Scientist: The target is UPF0235 protein F1654_11045, from Alphaproteobacteria.

Target sequence: MRSEGEGTLLRLRVVPNAPQDRIEGVVTASDGHARLKIRVRAAPDKGAANTAVIKLLAKALGVPKTSLSLISGQTARMKTVHAAELQLDDAKTRLLGLTGPS

Starting minibinder sequence: SAEEELARLSPEDREEFRELVAQLRDLEENARRGMNPKIIAAAMRGVYEEMARLLRRAGMGRAEVILVGRRYLAAEDPELGRAYAEAMRRQ

Predicted structure:
Amino acid sequence: MRSEGEGTLLRLRVVPNAPQDRIEGVVTASDGHARLKIRVRAAPDKGAANTAVIKLLAKALGVPKTSLSLISGQTARMKTVHAAELQLDDAKTRLLGLTGPS
Amino acid sequence: SAEEELARLSPEDREEFRELVAQLRDLEENARRGMNPKIIAAAMRGVYEEMARLLRRAGMGRAEVILVGRRYLAAEDPELGRAYAEAMRRQ
């Protein structure tokens, strides 16, 4: 995760067709970015999976869905979401509290 | 050729590199649609850094990482090649 003054960028690895929707963990890259592993029940249909990802993140982070924008990876498992209403430290706290360190 | 520059990467890393290029193209499209340019630039820098990481994993040194990434991206879009090289020189 990286703060850019107007919220936080979240990098996601999305696994579709999972038994449950859940955020499994945080994978930290050496470049200071963090990636969330997210499982969703939705089929790999890009619209369905993207909708499920946004709903899950909004619920897990306690923010409105409208504050989350998918800014890349609409058709890929690696996606980037901008969370306009979260600062980096708040996002880290909420996500670590949900999933624990990986 | 540009694809030959990636021959040193494992098949999995080549696939990840191509996914990163696709992310840059998505970000360029969103910039054209008026998305906040500071957010776009920050996201693109992150992608460049992941590309460089894959090239380093293949054994490339700093100068080669800059040159190879620039050459590959320039085949997609000359502006991307220049922006990548500039970002990596500041590292």

Colleague: All structures and binding outcomes here are computed predictions, not measurements.

Scientist: Is the binder variant p.Gln23His/p.Asp26Thr worth synthesizing if my goal is tighter binding?

Colleague: No, it is predicted to bind worse. In the starting binder's second helix, Gln23 hydrogen-bonds to target Arg11, Asp26 bonds to the backbone of target Gly73, and both rest against target Ser72. The variant cannot be placed reliably on the target. The new side chains may fail to reproduce those bonds, but neither substitution can be singled out. The starting sequence remains the working design.

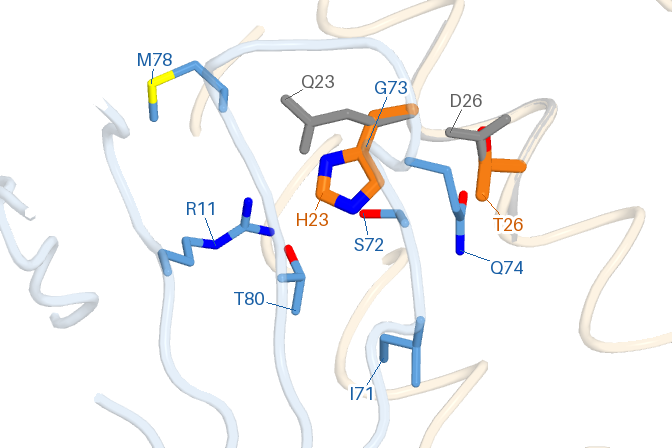
The p.Gln23His/p.Asp26Thr variant is overlaid on the earlier pose, with old side chains gray, new ones orange, and target residues, including Arg11, Ser72 and Gly73, blue. These views use one predicted model apiece and draw its polar contacts as dashes; the text goes by what most predictions agree on, which may be fewer bonds.

Scientist: Does p.Leu54Lys tend to improve or spoil binding?

Colleague: It tends to improve predicted binding, and it enters the working design. Leu54, in the binder's third helix, has no consistent target partner, while the lysine lies near target Arg35, a like charge that hardly explains a gain. The benefit may be indirect: binder Leu20 now meets target Met78, binder Gln23 hydrogen-bonds to target Thr80, and binder Arg53 is no longer close to Arg35.

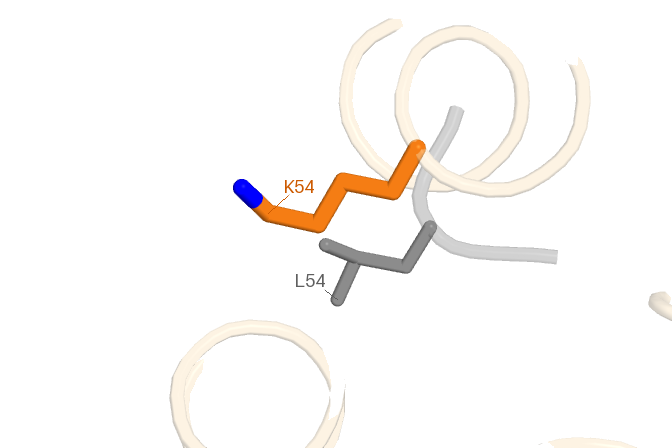
The p.Leu54Lys site is shown, with no target residue near enough to draw.

Scientist: Should p.Leu27Trp be avoided?

Colleague: Yes, predicted binding drops sharply, so leucine stays. Binder Leu27, in the second helix, nestles against Ile71 and Ser72 on a target strand. With tryptophan, no dependable binding arrangement emerges. The large, rigid ring probably cannot fit where the helix lies against that strand.

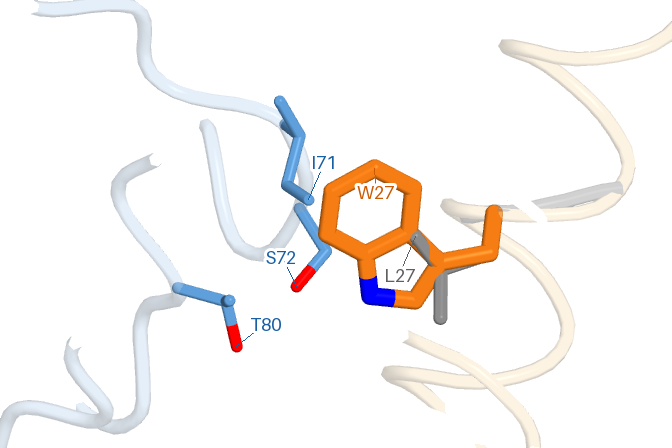
The p.Leu27Trp variant is overlaid on the earlier pose beside target Ile71, Ser72 and Thr80.

Scientist: Would p.Asn36Ser be a gain or a loss for binding?

Colleague: A predicted loss, so it is left out. Neither residue at this binder loop position touches the target consistently, although the hydrogen bond from binder Gln23 to target Thr80 disappears. Asparagine may help shape the loop, but the local contacts don't explain the result.

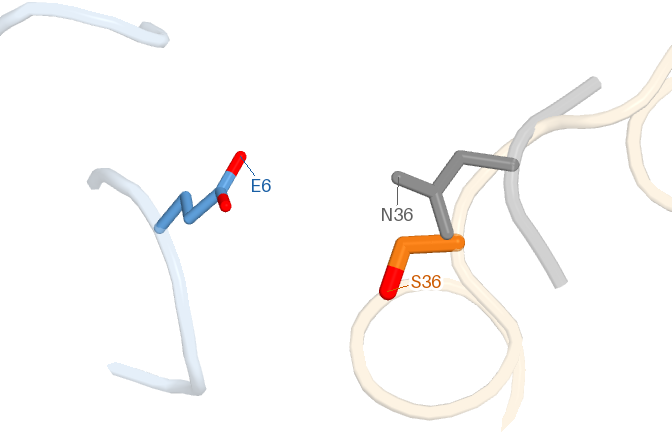
The p.Asn36Ser substitution is shown near target Glu6.

Scientist: Rate p.Met35Tyr/p.Gly46Glu as a modification to the binder.

Colleague: Most likely beneficial, by the predictions, and both join the working design. Binder Met35 touches target Ile71. Tyrosine keeps that contact and also lies against target Ser69 and His82, hydrogen-bonding to each. In the binder's third helix, Gly46 hardly reaches the target, whereas glutamate forms a salt bridge with target Arg11. Elsewhere, binder Ala43 meets target Leu9, though binder Gln23 loses its hold on target Met78 and Thr80. Either the broader ring or the complementary charge could account for the gain.

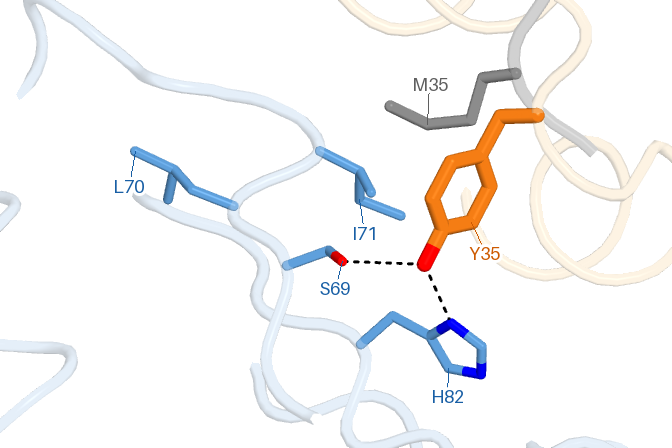
The p.Met35Tyr substitution is shown with target Ser69, Leu70, Ile71 and His82.

Scientist: Should p.Arg53Ser be considered a downgrade from the working design?

Colleague: No, it is predicted to be essentially a lateral move, and the working design is unchanged. Binder Arg53 touches target Asp31 and His33 and hydrogen-bonds to the histidine. Serine retains only the Asp31 contact, which suggests that arginine's longer reach brings little net benefit.

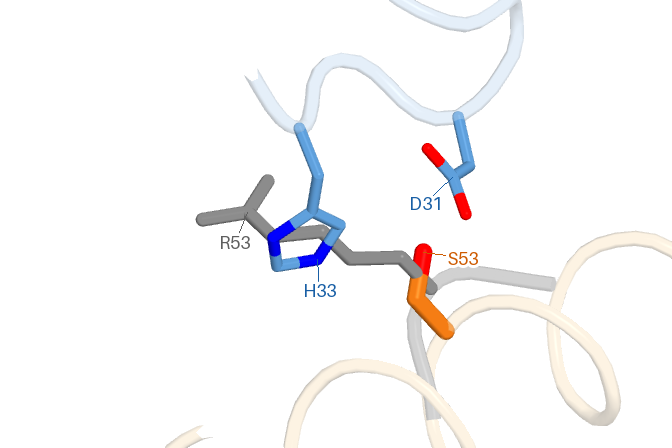
The p.Arg53Ser substitution is shown beside target Asp31 and His33.

Scientist: Is p.Glu46Ile worth making for tighter binding?

Colleague: Probably not; predicted binding looks unchanged, so glutamate stays. The binder trades its salt bridge to target Arg11 for isoleucine's contact with target Leu9 and Arg11. Nonpolar contact plausibly makes up for the lost charge pair, since arginine also offers a hydrocarbon stem to lean on.

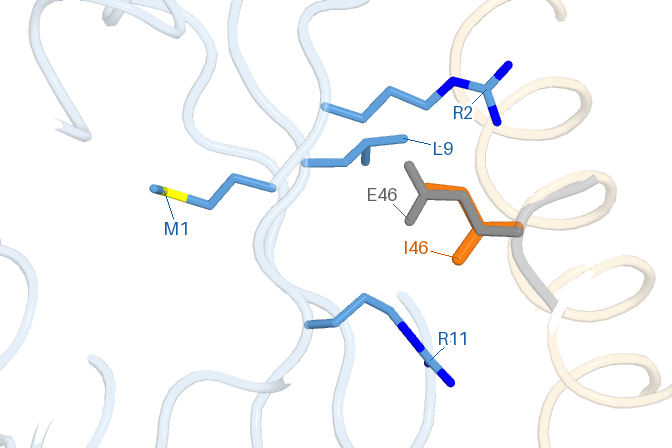
The p.Glu46Ile substitution is shown among target Arg2, Leu9 and Arg11.

Scientist: Does p.Asn30Met/p.Arg45Pro tend to improve binding or spoil it?

Colleague: It tends to spoil it in the predictions, and neither is kept. Binder Asn30 hydrogen-bonds to the backbone of target Ile71, while methionine simply rests against that residue. Binder position 45 has no regular target contact before or after, but it lies within the third helix, which proline could distort. This pair alone cannot separate the two explanations.

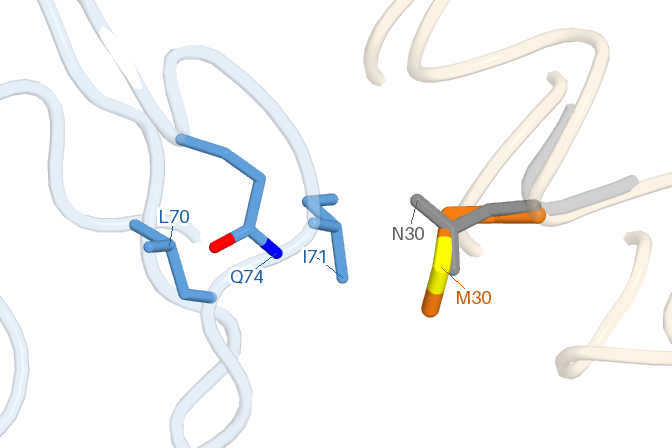
The p.Asn30Met substitution is shown with target Leu70, Ile71 and Gln74.

Scientist: Should I avoid p.Asp13Ser/p.Ile39Asn?

Colleague: Yes, modelled binding falls steeply, and the pair is dropped. Binder Asp13 hydrogen-bonds to target Ser30, and binder Ile39 sits against target His82, but the variant has no trustworthy placement. A polar amide may suit the isoleucine's site poorly, though losing the aspartate could matter too.

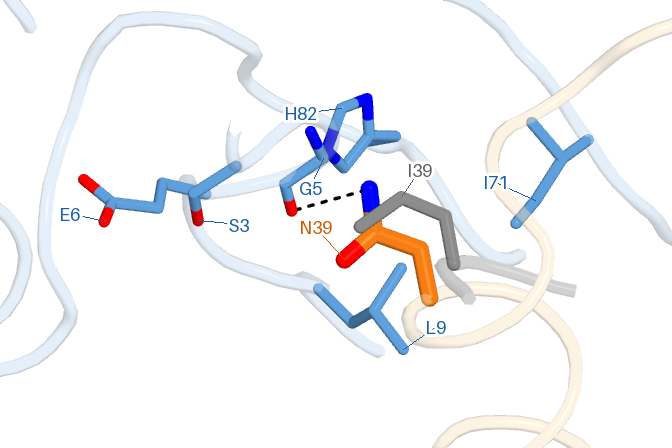
The p.Ile39Asn substitution is shown near target Glu6, Leu9, Ile71 and His82.

Scientist: Would p.Lys38Ser/p.Glu50Leu be a gain or a loss?

Colleague: A computed loss, so the working design stands. Binder Glu50 forms salt bridges with target Arg11 and Arg35. Leucine still touches target Arg11 and His33 but cannot pair with a charge. Binder position 38 has no lasting target contact with either side chain, so the missing bridges are a plausible cause, though not an isolated one.

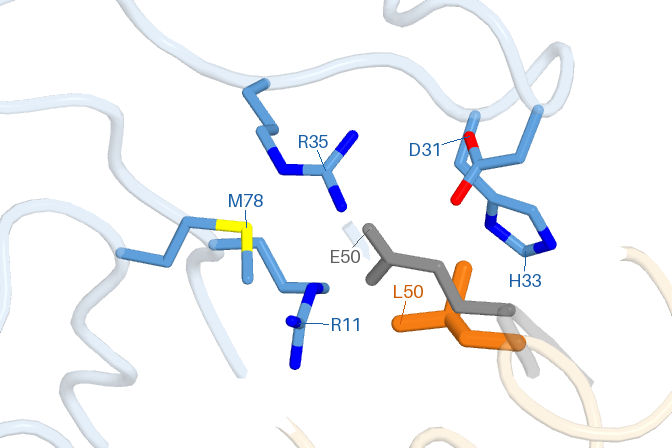
The p.Glu50Leu substitution is shown with target Arg11, Asp31, His33 and Arg35.

Scientist: How would you rate p.Gln23Asn?

Colleague: Most likely beneficial for predicted binding, and it is carried forward. At this stage binder Gln23 only grazes the target. Asparagine, one methylene shorter, settles against target Ser72 and hydrogen-bonds to the backbone of target Met78. Binder Glu19 and Asp26 also gain backbone bonds, to target Met78 and Gln74 respectively. The shorter amide may let the second helix seat more snugly.

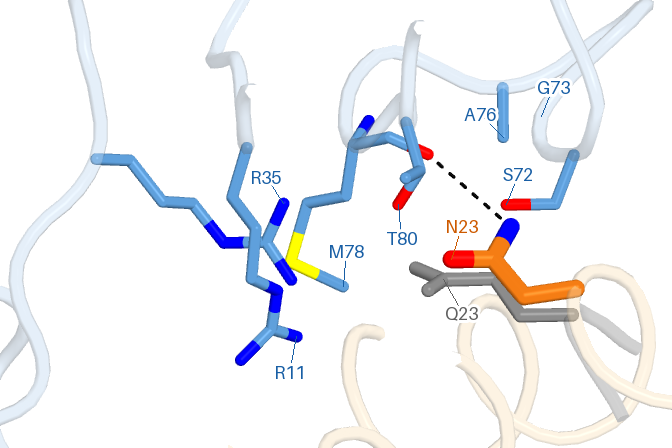
The p.Gln23Asn substitution is shown among target Arg11, Ser72, Met78 and Thr80.

Scientist: Is p.Ile39Val/p.Arg53Ser a downgrade from the working design?

Colleague: No, a predicted upgrade, and both are adopted. Valine preserves isoleucine's contact with target His82. Binder position 53 switches its hydrogen bond from target His33 to target Asp31. Farther away, binder Glu12 gains salt bridges to target Arg13 and Arg77, while binder Lys54 loses its bridge to Asp31. Serine alone is neutral in the earlier variant, which hints at a role for valine, but the surrounding design differs, so the credit stays shared.

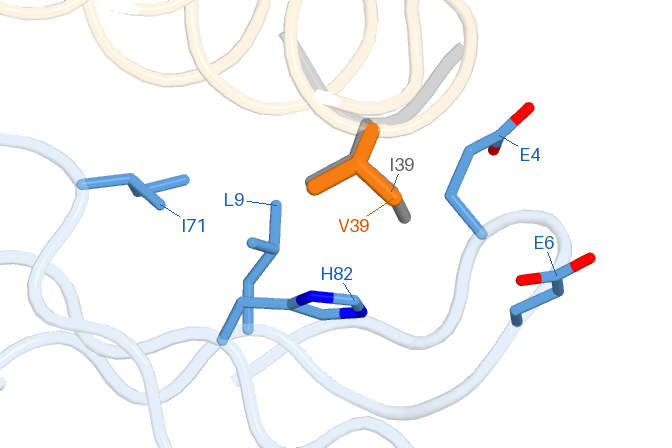
The p.Ile39Val substitution is shown with target Leu9, Ile71 and His82.

Scientist: Is p.Glu15Tyr/p.Glu46Gln worth synthesizing for a tighter complex?

Colleague: Probably not; computed binding is about the same, and neither is taken up. Binder Glu15 only brushes target Arg77, whereas tyrosine lies against it. Glutamine at binder position 46 gives up the salt bridge to target Arg11 and touches target Arg2 and Leu9. Polar contacts elsewhere are both made and broken, so the effects may cancel.

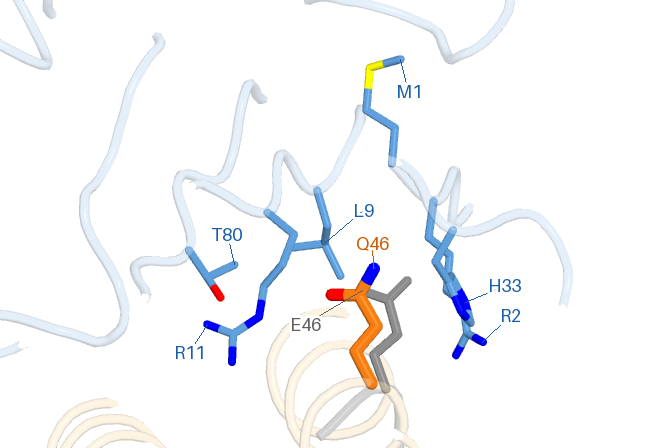
The p.Glu46Gln substitution is shown near target Arg2, Leu9 and Arg11.

Scientist: Does p.Asn30Met on its own improve or spoil binding?

Colleague: It seems to do neither in the predictions, so asparagine stays. Again a hydrogen bond to the backbone of target Ile71 gives way to nonpolar contact with that residue. This points to proline as the likelier problem in p.Asn30Met/p.Arg45Pro, although the working design has since changed.

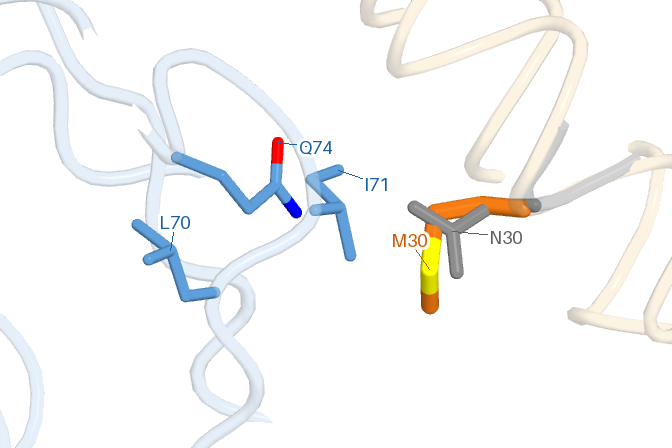
The lone p.Asn30Met substitution is shown beside target Leu70, Ile71 and Gln74.

Scientist: Should p.Ala43Leu/p.Glu50Asn be avoided?

Colleague: Yes, binding is expected to drop, so both are set aside. Binder Ala43 touches target Leu9, while leucine meets target Thr80 instead. Binder position 50 loses its salt bridge to target Arg35 and its contact with target His33, touching target Asp31 in their place. Binder Glu19 also loses contacts with target Arg77 and Met78. Extra bulk, lost charge or both could be responsible.

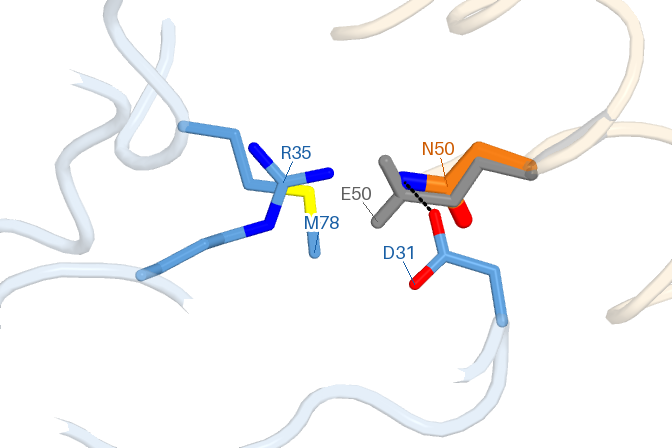
The p.Glu50Asn substitution is shown near target Asp31, Arg35 and Met78, with the old binder overlaid on the new pose.

Scientist: Would p.Ser53Gly be a gain or a loss?

Colleague: Neither one, as modelled, and serine remains. Binder Ser53 hydrogen-bonds to target Asp31, which glycine scarcely reaches. That bond therefore seems to add little, perhaps because water can replace it.

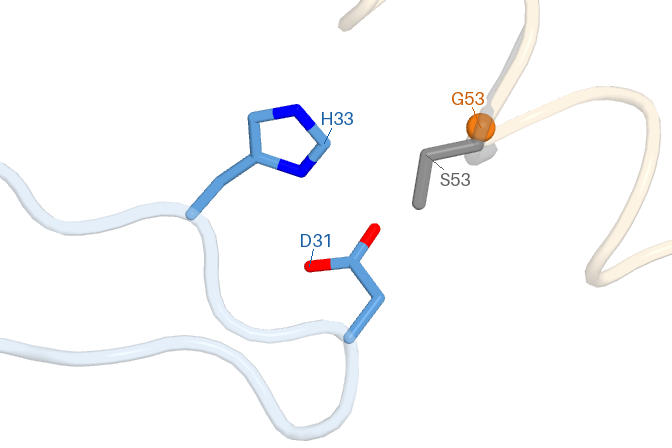
The p.Ser53Gly substitution is shown with target Asp31 and His33.

Scientist: Rate p.Glu16Leu/p.Glu49Ile for its effect on binding.

Colleague: Most likely neutral, going by the predictions, so neither is kept. Leucine at binder position 16 maintains contact with target Met78 but forfeits the salt bridge to target Arg13. Binder position 49 only skims target His33 either way. Binder Glu12 loses its salt bridges while binder Lys54 regains its bridge to target Asp31, which may partly compensate.

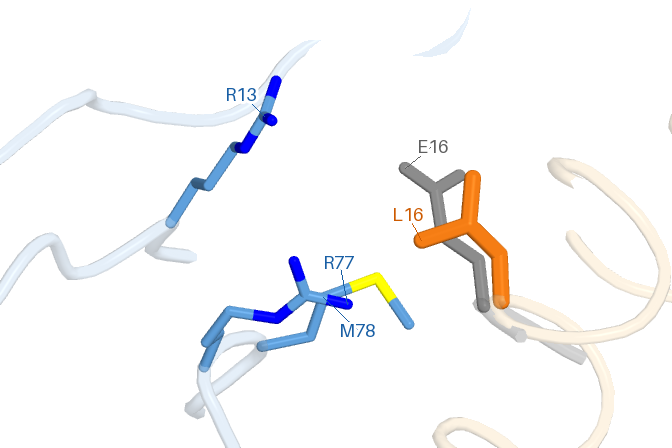
The p.Glu16Leu substitution is shown near target Arg13, Arg77 and Met78.

Scientist: Which design is best overall?

Colleague: The one carrying p.Gln23Asn/p.Met35Tyr/p.Ile39Val/p.Gly46Glu/p.Arg53Ser/p.Leu54Lys. It is predicted to bind far better than the starting design, and its interface is modelled with confidence.

Final sequence: SAEEELARLSPEDREEFRELVANLRDLEENARRGYNPKVIAAAMREVYEEMASKLRRAGMGRAEVILVGRRYLAAEDPELGRAYAEAMRRQ

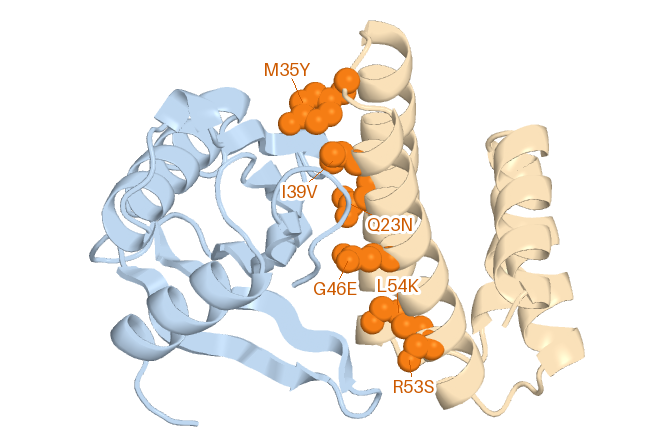
The final complex is shown with the target pale blue, the binder pale orange, and side chains that differ from the start as orange spheres.

Scientist: What does this target want from a binder?

Colleague: The predictions favor a second helix fitted closely along the target from Ile71 to Met78, with leucine at binder position 27 and short polar side chains, Asn23 and Asp26, bonding to the target's backbone. Around target His82, they favor a design with tyrosine at binder position 35 and a compact nonpolar residue at 39. Binder glutamates complement the target's arginines, notably Glu19 with Arg77 and Glu50 with Arg35, and both variants that replace Glu50 fare worse. Lysine is preferred to leucine at binder position 54, for unclear reasons, while positions 30, 46 and 53 tolerate different chemistries.

The clearest thing to avoid is tryptophan at binder position 27. On evidence from paired substitutions only, the predictions also argue against histidine at 23 with threonine at 26, asparagine at 39, extra bulk at 43 and proline within the third helix.